Scientist: The target is a site-specific DNA-methyltransferase (adenine-specific) from Bacteroidales.

Target sequence: MIQDPTKPLIAVFEKYRHKIEPYTLFERFMEYVIAGFDVTFSKLDRPFTLDESTACMELFSAWVTTMNEVLKTKEWYDILGDVYMSYLSGTMKKQWTGQFFTPKHICDFMAQITDPGENGGESIMDCCCGSGRMLLASHVLHPGNYCCAQDMDRICCLMTVCNFIIHGVRGEVVCGNSLDPTDYREGWKINETLNLIGIPSARAMTKEESFSYRSGMAMMKEIKVESDEVKIPATVIQQKKPQEPIQYSLFD

Starting nanobody, numbered sequentially: QVQLQESGGGLVQAGGSLRLSCAGSGRTSNIYRMAWFRQAPGKEREFVSSILLSGTGGVYRDSVKGRFTIARDNAANAVYLQMNSLKPEDTAVYYCAARDFFLGTTYWGQGTQVTVSS

In silico complex, binder last:
């Protein structure tokens, strides 16, 4: 019998669908997870209702329980991306974007062929991260690196933040158009102190704190007119040379 | 539903020390992390430090790291902030905060004034 690891989560969405629309609950769940790991008590735009908290705690229990089991045999797994693609996005995401998240074996292959072979302490960037699968695959090869994810779709950013939390990935996520370095809508730092205290964490990140933003702004100033014709693909794994040490402090 | 009361503020000369305490009461069973924030006149409230209720995992704002220590007082069901080597820029109202893991609610105390004279 094949175990479908998404079933425990989908069951909770079905249980609450008459109270909270599933797409809305999915977004609120990820915000609930991020708020729960927030070590700086970043301001919430709106509080959670009792119905939301009840559903989100059941989702959190199912999420953690399922991931603990799956990760005994898998090096990484994007359960949130699978729920999104298989349960939530059938009419909306496919019709809206025309894209699906990269299959796991392709992520693993791409991580291997883009690997620079150097040990940790480097920054790795994905400018159109989706649910973060490419960076999860890269993290398995080099767990000491700082992973920088960006996507203009906020739902994708939230999935990536949650995936970083549960997989122990240290890094940042930026919501914004990677082709416009000034487009910084929202950002998160993830697992900043994981190596020191062994506890996952998240927090809101300002653009001044963002490695992706600073690198993009610096790169924009250095691009010559003749080289402006090079287009960045929709998904790019980019390795930044480390001039910035791994940071274990929550603030600079 | 949760009440937080700060104490220990006051006037101190630069280089001096203060200990702030925060006592929680009410429905505290879902509180998993407590924090200190501060707000100087005309500025936004800013994070200073937080700690898990297990007493581990202290996190600090960089400008206070090495000078301030957050710890849990198990006997008093309280959290304290030991502030050493105080500077005039540490002058602010210091607020205790707690976050509820079930509702995600942040509870705030009334604040205690810390004034560091040069």
């Amino acid at each position: 019998m094949i175990q479908d690891p998404t079933k425990p989560l989908i069951a909770v969405f079905e249980k609450y669908r008459h109270k909270i629309e599933p797409y809305t609950l999915f977004e609120r769940f990820m915000e609930y997870v991020i708020a729960g790991f927030d070590v700086t008590f970043s301001k919430l735009d709106r509080p959670f209702t009792l119905d939301e908290s009840t559903a989100c705690m059941e989702l959190f229990s199912a999420w953690v329980t399922t991931m603990n089991e799956v990760l005994k045999t898998k090096e990484w797994y994007d359960i949130l991306g699978d729920v999104y693609m298989s349960y939530l996005s059938g009419t909306m995401k496919k019709q809206w974007t025309g894209q699906f998240f990269t299959p796991k074996h392709i992520c693993d292959f791409m991580a291997q062929i883009t690997d620079p072979g150097e040990n940790g302490g480097e920054s790795i960037m994905d400018c159109c991260c989706g649910s973060g699968r490419m960076l999860l695959a890269s993290h398995v090869l080099h767990p000491g690196n700082y992973c920088c994810a960006q996507d203009m779709d906020r739902i994708c950013c939230l999935m990536t933040v949650c995936n970083f939390i549960i997989h122990g990935v240290r890094g940042e996520v930026v919501c914004g158009n990677s082709l416009d370095p000034t487009d910084y809508r929202e950002g998160w730092k993830i697992n900043e102190t994981l190596n020191l205290i062994g506890i996952p964490s998240a927090r809101a990140m300002t653009k001044e704190e963002s490695f992706s933003y600073r690198s993009g702004m610096a790169m924009m100033k250095e691009i010559k007119v003749e080289s402006d014709e090079v287009k960045i693909p929709a998904t790019v794994i980019q390795q930044k040379k480390p001039q910035e040490p791994i940071q274990y402090s929550l603030f600079d | 539903q949760v009440q937080l009361q700060e104490s220990g503020g006051g006037l101190v000369q630069a280089g001096g020390s203060l200990r702030l305490s925060c006592a929680g009461s009410g429905r505290t069973s879902n509180i998993y992390r407590m924090a200190w924030f501060r707000q100087a006149p005309g500025k936004e409230r800013e994070f200073v430090s937080s700690i898990l209720l297990s007493g581990t995992g202290g996190v600090y704002r960089d400008s206070v790291k090495g000078r301030f220590t957050i710890a849990r007082d198990n006997a008093a069901n309280a959290v304290y902030l030991q502030m050493n080597s105080l500077k005039p820029e540490d002058t602010a109202v210091y607020y205790c905060a707690a976050r509820d893991f079930f509702l995600g609610t942040t509870y705030w105390g009334q604040g205690t004034q810390v004034t560091v004279s040069s």

Colleague: Every structure and binding outcome here is computed rather than measured.

Scientist: The first round changes the nanobody's CDR3 with Arg99→Ser, Leu103→Asp and Gly104→Ile. What happens?

Colleague: It is predicted to bind much more weakly, with no reliable pose. In the baseline, Arg99 forms a salt bridge with target Asp38 and hydrogen-bonds to the backbone of Phe41 and Ser42. Serine lacks that charge and reach, though any of the three substitutions could contribute.

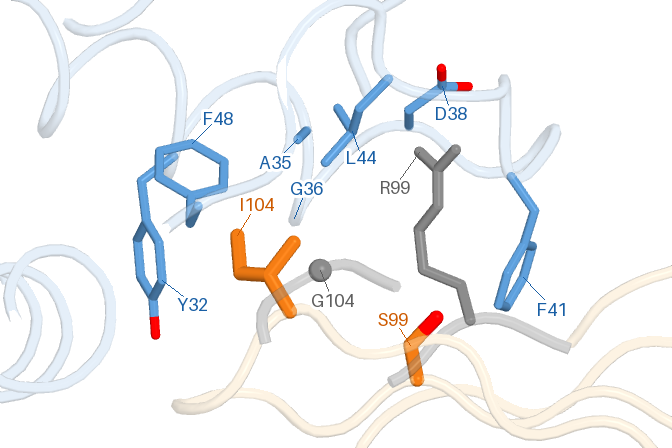
Arg99→Ser and Gly104→Ile near target Asp38, Phe41 and Leu44, with old side chains gray, new ones orange and target residues blue. The close-ups each come from a single predicted structure, whose polar contacts are dashed; the text follows the consensus of the predictions, so the two can differ.

Scientist: And Leu103→Phe alone?

Colleague: Predicted binding is tighter, making this the baseline. Leucine only grazes target Phe48, Leu50 and Ser53. Phenylalanine rests against Thr49 and Leu50 and forms a backbone hydrogen bond with Phe48. The broader ring probably fills this patch better, although binder Phe102 loses contact with target Thr54.

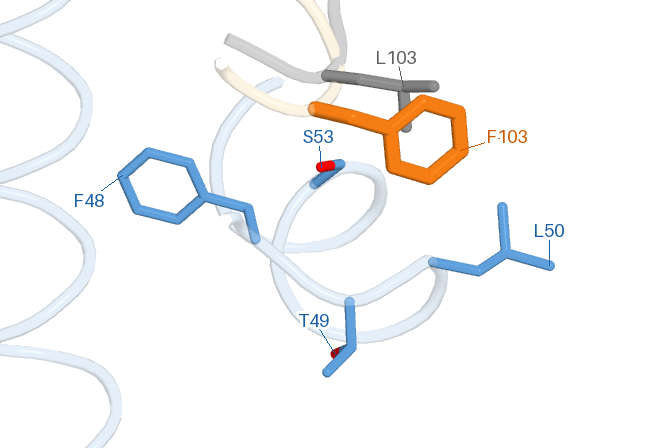
Leu103→Phe beside target Phe48, Thr49, Leu50 and Ser53.

Scientist: What about Met34→Leu in CDR1, Ser50→Gly in CDR2 and Phe101→Leu in CDR3?

Colleague: The variant is predicted to bind far more weakly and has no dependable placement. Binder Met34 and Phe101 make little contact in the baseline, but Ser50 hydrogen-bonds to the backbone of target Val39. Removing its hydroxyl is one possible cause.

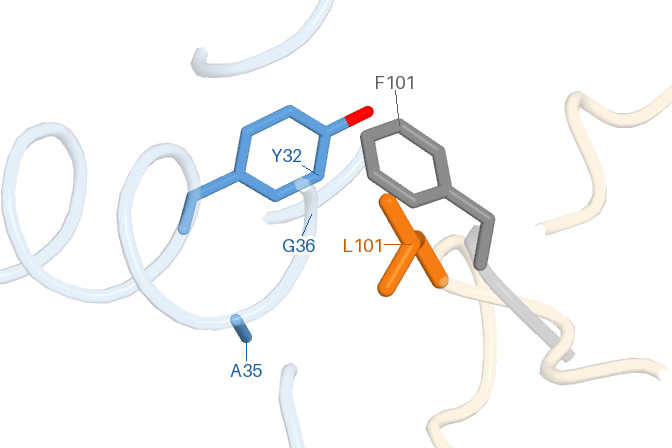
Phe101→Leu near target Tyr32, Ala35 and Gly36.

Scientist: Suppose we combine Arg33→Ser in CDR1 with Phe102→Trp and Phe103→Leu.

Colleague: Much weaker binding is predicted, and the pose is uncertain. Baseline Arg33 lies against target Val39 and Phe41, and Phe102 against Leu50, Ser53 and Met57. Serine may be too short or tryptophan too bulky, and Leu103 undoes the earlier gain. Their effects can't be separated.

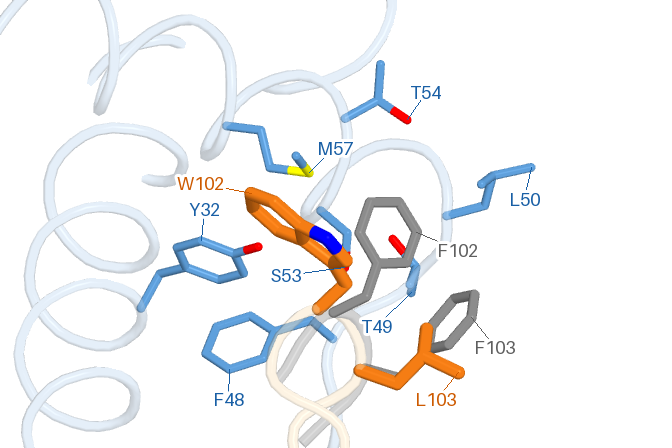
Phe102→Trp and Phe103→Leu, overlaid on the earlier pose near target Thr49, Leu50 and Met57.

Scientist: How do Gly55→Ser and Gly57→Ser in CDR2 fare with Phe101→Tyr?

Colleague: Together they are predicted to bind more tightly, and all carry forward. Ser57 settles against target Ile197, which glycine only brushes, while Ser55 just reaches Ile199. Tyr101 contacts target Met57 and hydrogen-bonds through its backbone to target Tyr32, as Phe101 does in the starting design. Binder Arg33 also gains a hydrogen bond to the target's Gly36 backbone. Replacing glycines may steady the loop, but no single substitution earns the credit.

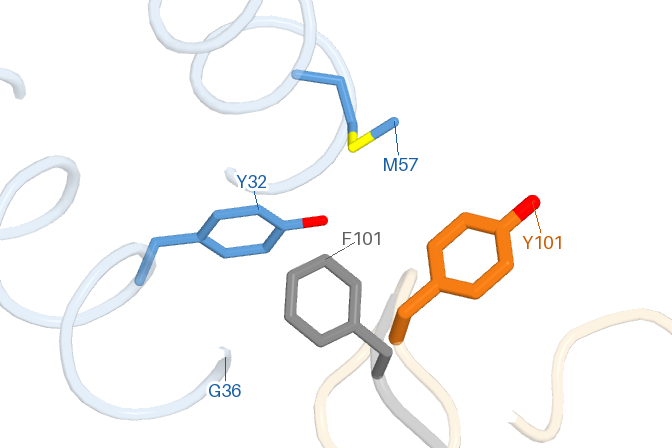
Phe101→Tyr beside target Tyr32, Gly36 and Met57.

Scientist: Next, the binder's Tyr32→Thr, Arg33→Trp and Leu52→Tyr?

Colleague: That combination is predicted to bind far more weakly, without a trustworthy pose. In the baseline, binder Tyr32 hydrogen-bonds to the backbone of target Ala35 and Gly36, Arg33 bonds to Gly36 too, and Leu52 touches Ile199. Changing both CDR1 side chains plausibly breaks that network.

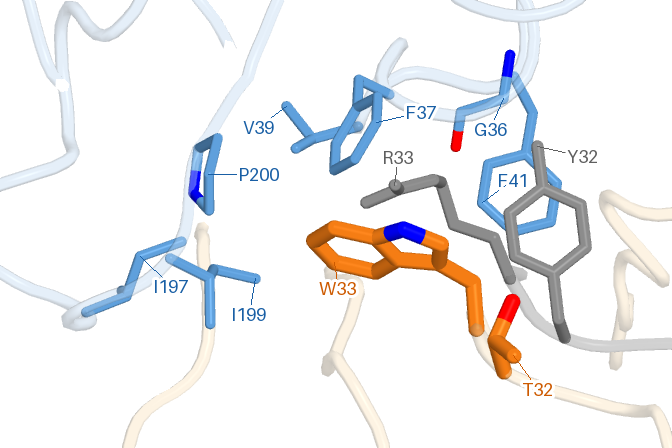
Arg33→Trp and Tyr32→Thr near target Gly36, Val39 and Phe41.

Scientist: What does Ser50→Lys do by itself?

Colleague: It is predicted to bind much more weakly, and no convincing pose emerges. A long, charged lysine probably fits poorly where the small serine bonds to target Val39's backbone.

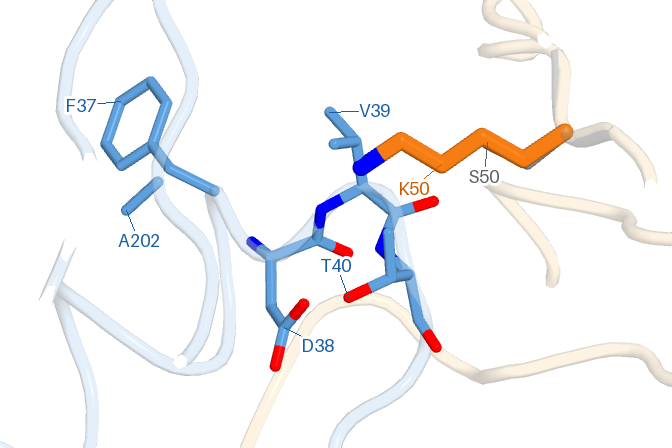
Ser50→Lys, overlaid on the earlier pose near target Asp38, Val39 and Thr40.

Scientist: And Arg33→Ala?

Colleague: Far weaker binding is expected. Alanine still touches target Phe41 but loses Val39 and the hydrogen bond to Gly36. Binder Tyr32 also loses its Gly36 bond, and Arg99 its salt bridge to target Asp38. Arg33 therefore seems to support its neighbours' contacts as well as its own.

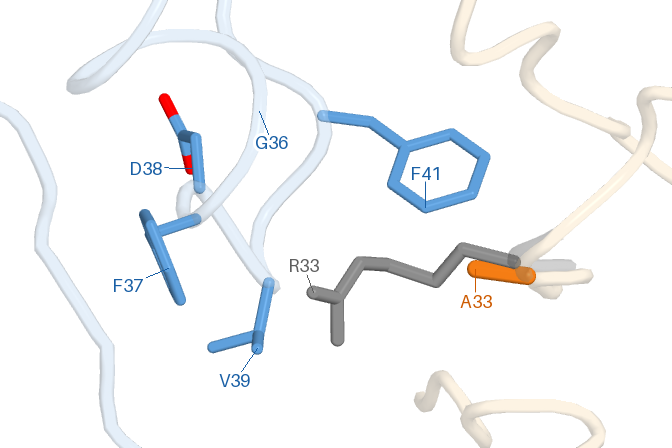
Arg33→Ala beside target Gly36, Asp38, Val39 and Phe41.

Scientist: How about a polar residue there, Arg33→Thr?

Colleague: This too is predicted to bind much more weakly, with its placement unresolved. Threonine can donate a hydrogen bond, but probably lacks the length to reach target Gly36 while covering Val39 and Phe41.

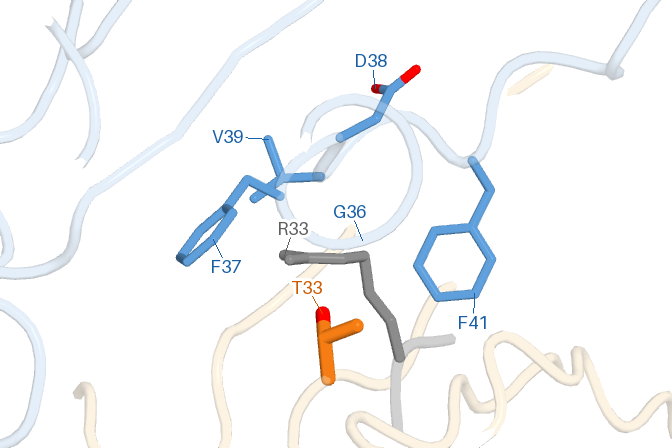
Arg33→Thr near target Gly36, Val39 and Phe41.

Scientist: Back in CDR3, what comes of Gly104→Arg?

Colleague: The design is predicted to bind more tightly and becomes the baseline. Glycine merely skims target Leu44. Arginine lies along target Tyr32, Ala35, Gly36 and Phe48 and hydrogen-bonds to that tyrosine's backbone. Its long chain and polar tip seem suited to nonpolar surface with exposed backbone. Meanwhile, binder Arg99 trades its backbone partner Phe41 for target Ala35.

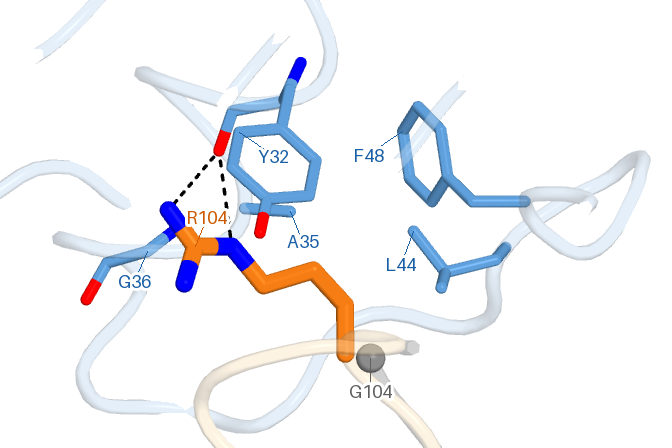
Gly104→Arg among target Tyr32, Ala35, Gly36, Leu44 and Phe48.

Scientist: Then Phe102→Leu, Phe103→Tyr and Arg104→Thr together?

Colleague: They are predicted to bind more weakly. Leu102 keeps target Met57 and a hydrogen bond to Ser53, but loses Tyr32, Leu50 and Thr54. Tyr103 preserves its contacts. Thr104 touches target Leu44 and Phe48, without arginine's hydrogen bond. Binder Arg99 loses its bond to target Ala35, while Arg33 gains one to Asp38's backbone. The shorter side chains likely cover too little surface.

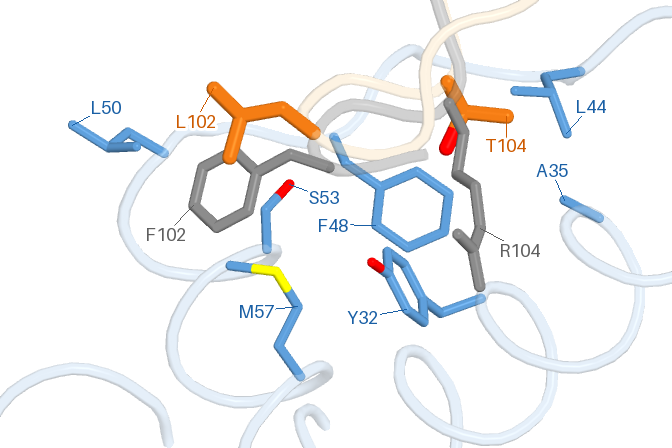
Arg104→Thr and Phe102→Leu near target Tyr32, Phe48, Leu50 and Met57.

Scientist: What if Phe103→Tyr is the only substitution?

Colleague: Predicted binding is about the same, so Phe103 stays. Either ring sits against target Thr49 and Leu50, and the hydroxyl appears to add nothing. That points to positions 102 or 104 for the previous round's loss.

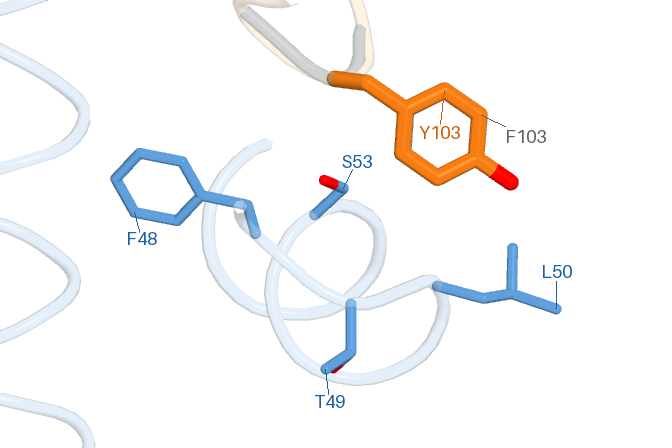
Phe103→Tyr beside target Thr49 and Leu50.

Scientist: Now Ser50→Tyr, Ser55→Ile and Phe103→Met?

Colleague: This variant is predicted to bind far more weakly, in a shifted pose. Tyr50 touches target Val39 without serine's hydrogen bond, Ile55 still only grazes Ile199, and Met103 keeps Leu50 but loses Thr49. Binder Phe47, Ser57 and Val59 part from target Thr40, Ile197 and Val39, respectively. Bulk at position 50 may displace that face, though this round doesn't isolate it.

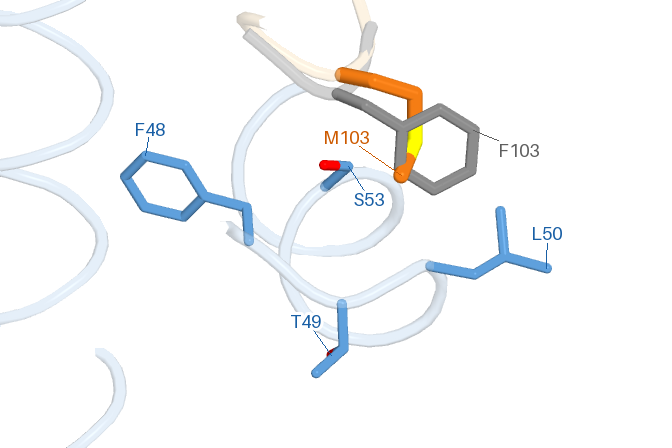
Phe103→Met near target Phe48, Thr49 and Leu50.

Scientist: What is the effect of Phe102→Lys?

Colleague: Predicted binding hardly changes, and the baseline stands. Lysine keeps target Met57 and the backbone-mediated bond to target Tyr32, but loses Leu50, Ser53 and Thr54. The contacts don't explain why that costs so little, but the ring appears dispensable.

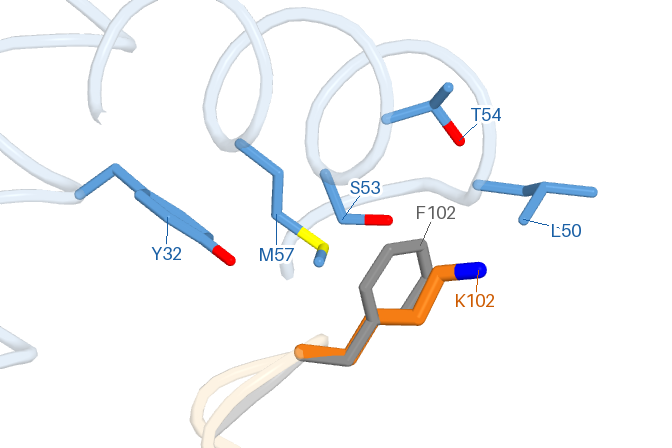
Phe102→Lys near target Tyr32, Leu50, Ser53 and Met57.

Scientist: And the binder's Ala35→Tyr, Val59→Tyr and Arg99→Phe?

Colleague: Much weaker binding is predicted, in a different pose. Tyr35 leaves target Phe41 and barely reaches Leu194, while Tyr59 moves from Val39 to Pro143. Phe99 meets target Phe37 and Pro200, without arginine's salt bridge or hydrogen bonds. Crowding around Phe41 and the lost charge could both contribute.

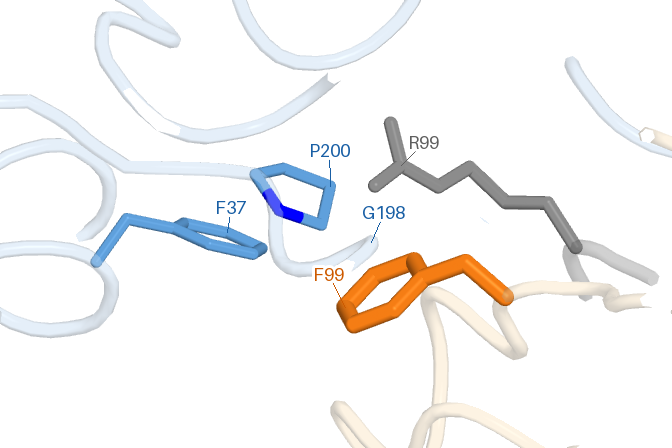
Arg99→Phe near target Phe37, Gly198 and Pro200, with the old binder overlaid on the new pose.

Scientist: Which design is best overall?

Colleague: The one carrying Gly55→Ser, Gly57→Ser, Phe101→Tyr, Leu103→Phe and Gly104→Arg. It is predicted to bind much more tightly than the start, with a confidently modelled interface.

Its sequence: QVQLQESGGGLVQAGGSLRLSCAGSGRTSNIYRMAWFRQAPGKEREFVSSILLSSTSGVYRDSVKGRFTIARDNAANAVYLQMNSLKPEDTAVYYCAARDYFFRTTYWGQGTQVTVSS

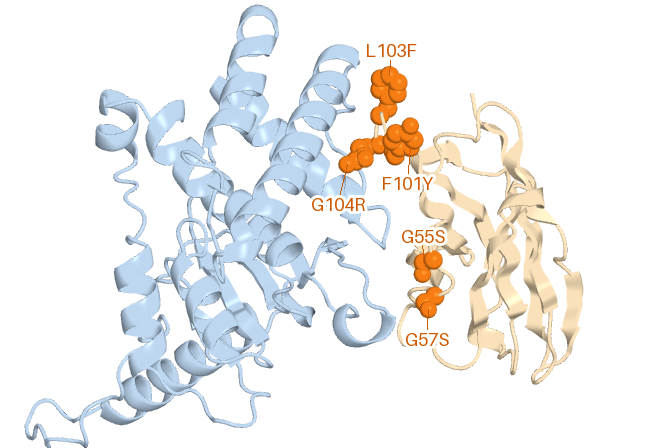
The final complex, with target pale blue, binder pale orange and side chains differing from the start as orange spheres.

Scientist: So what does this target want from a binder?

Colleague: The predictions favor enclosing target Phe41 with binder Arg33, Ala35, Phe37, Ala97, Arg99 and Thr106. They also favor hydrogen bonds to the target's backbone, from binder Tyr32, Arg33, a small Ser50, Arg99 and a long Arg104, with Arg99 also pairing with target Asp38.

Binder position 103 favors an aromatic ring against target Thr49 and Leu50, while 102 accepts phenylalanine or lysine beside Met57. Ser55, Ser57 and Tyr101 are supported only as a group.

The predictions argue most clearly against shortening Arg33 or putting lysine at 50. Replacing Arg99 or Arg104, or enlarging binder Ala35, also looks risky, though that evidence comes from combined substitutions.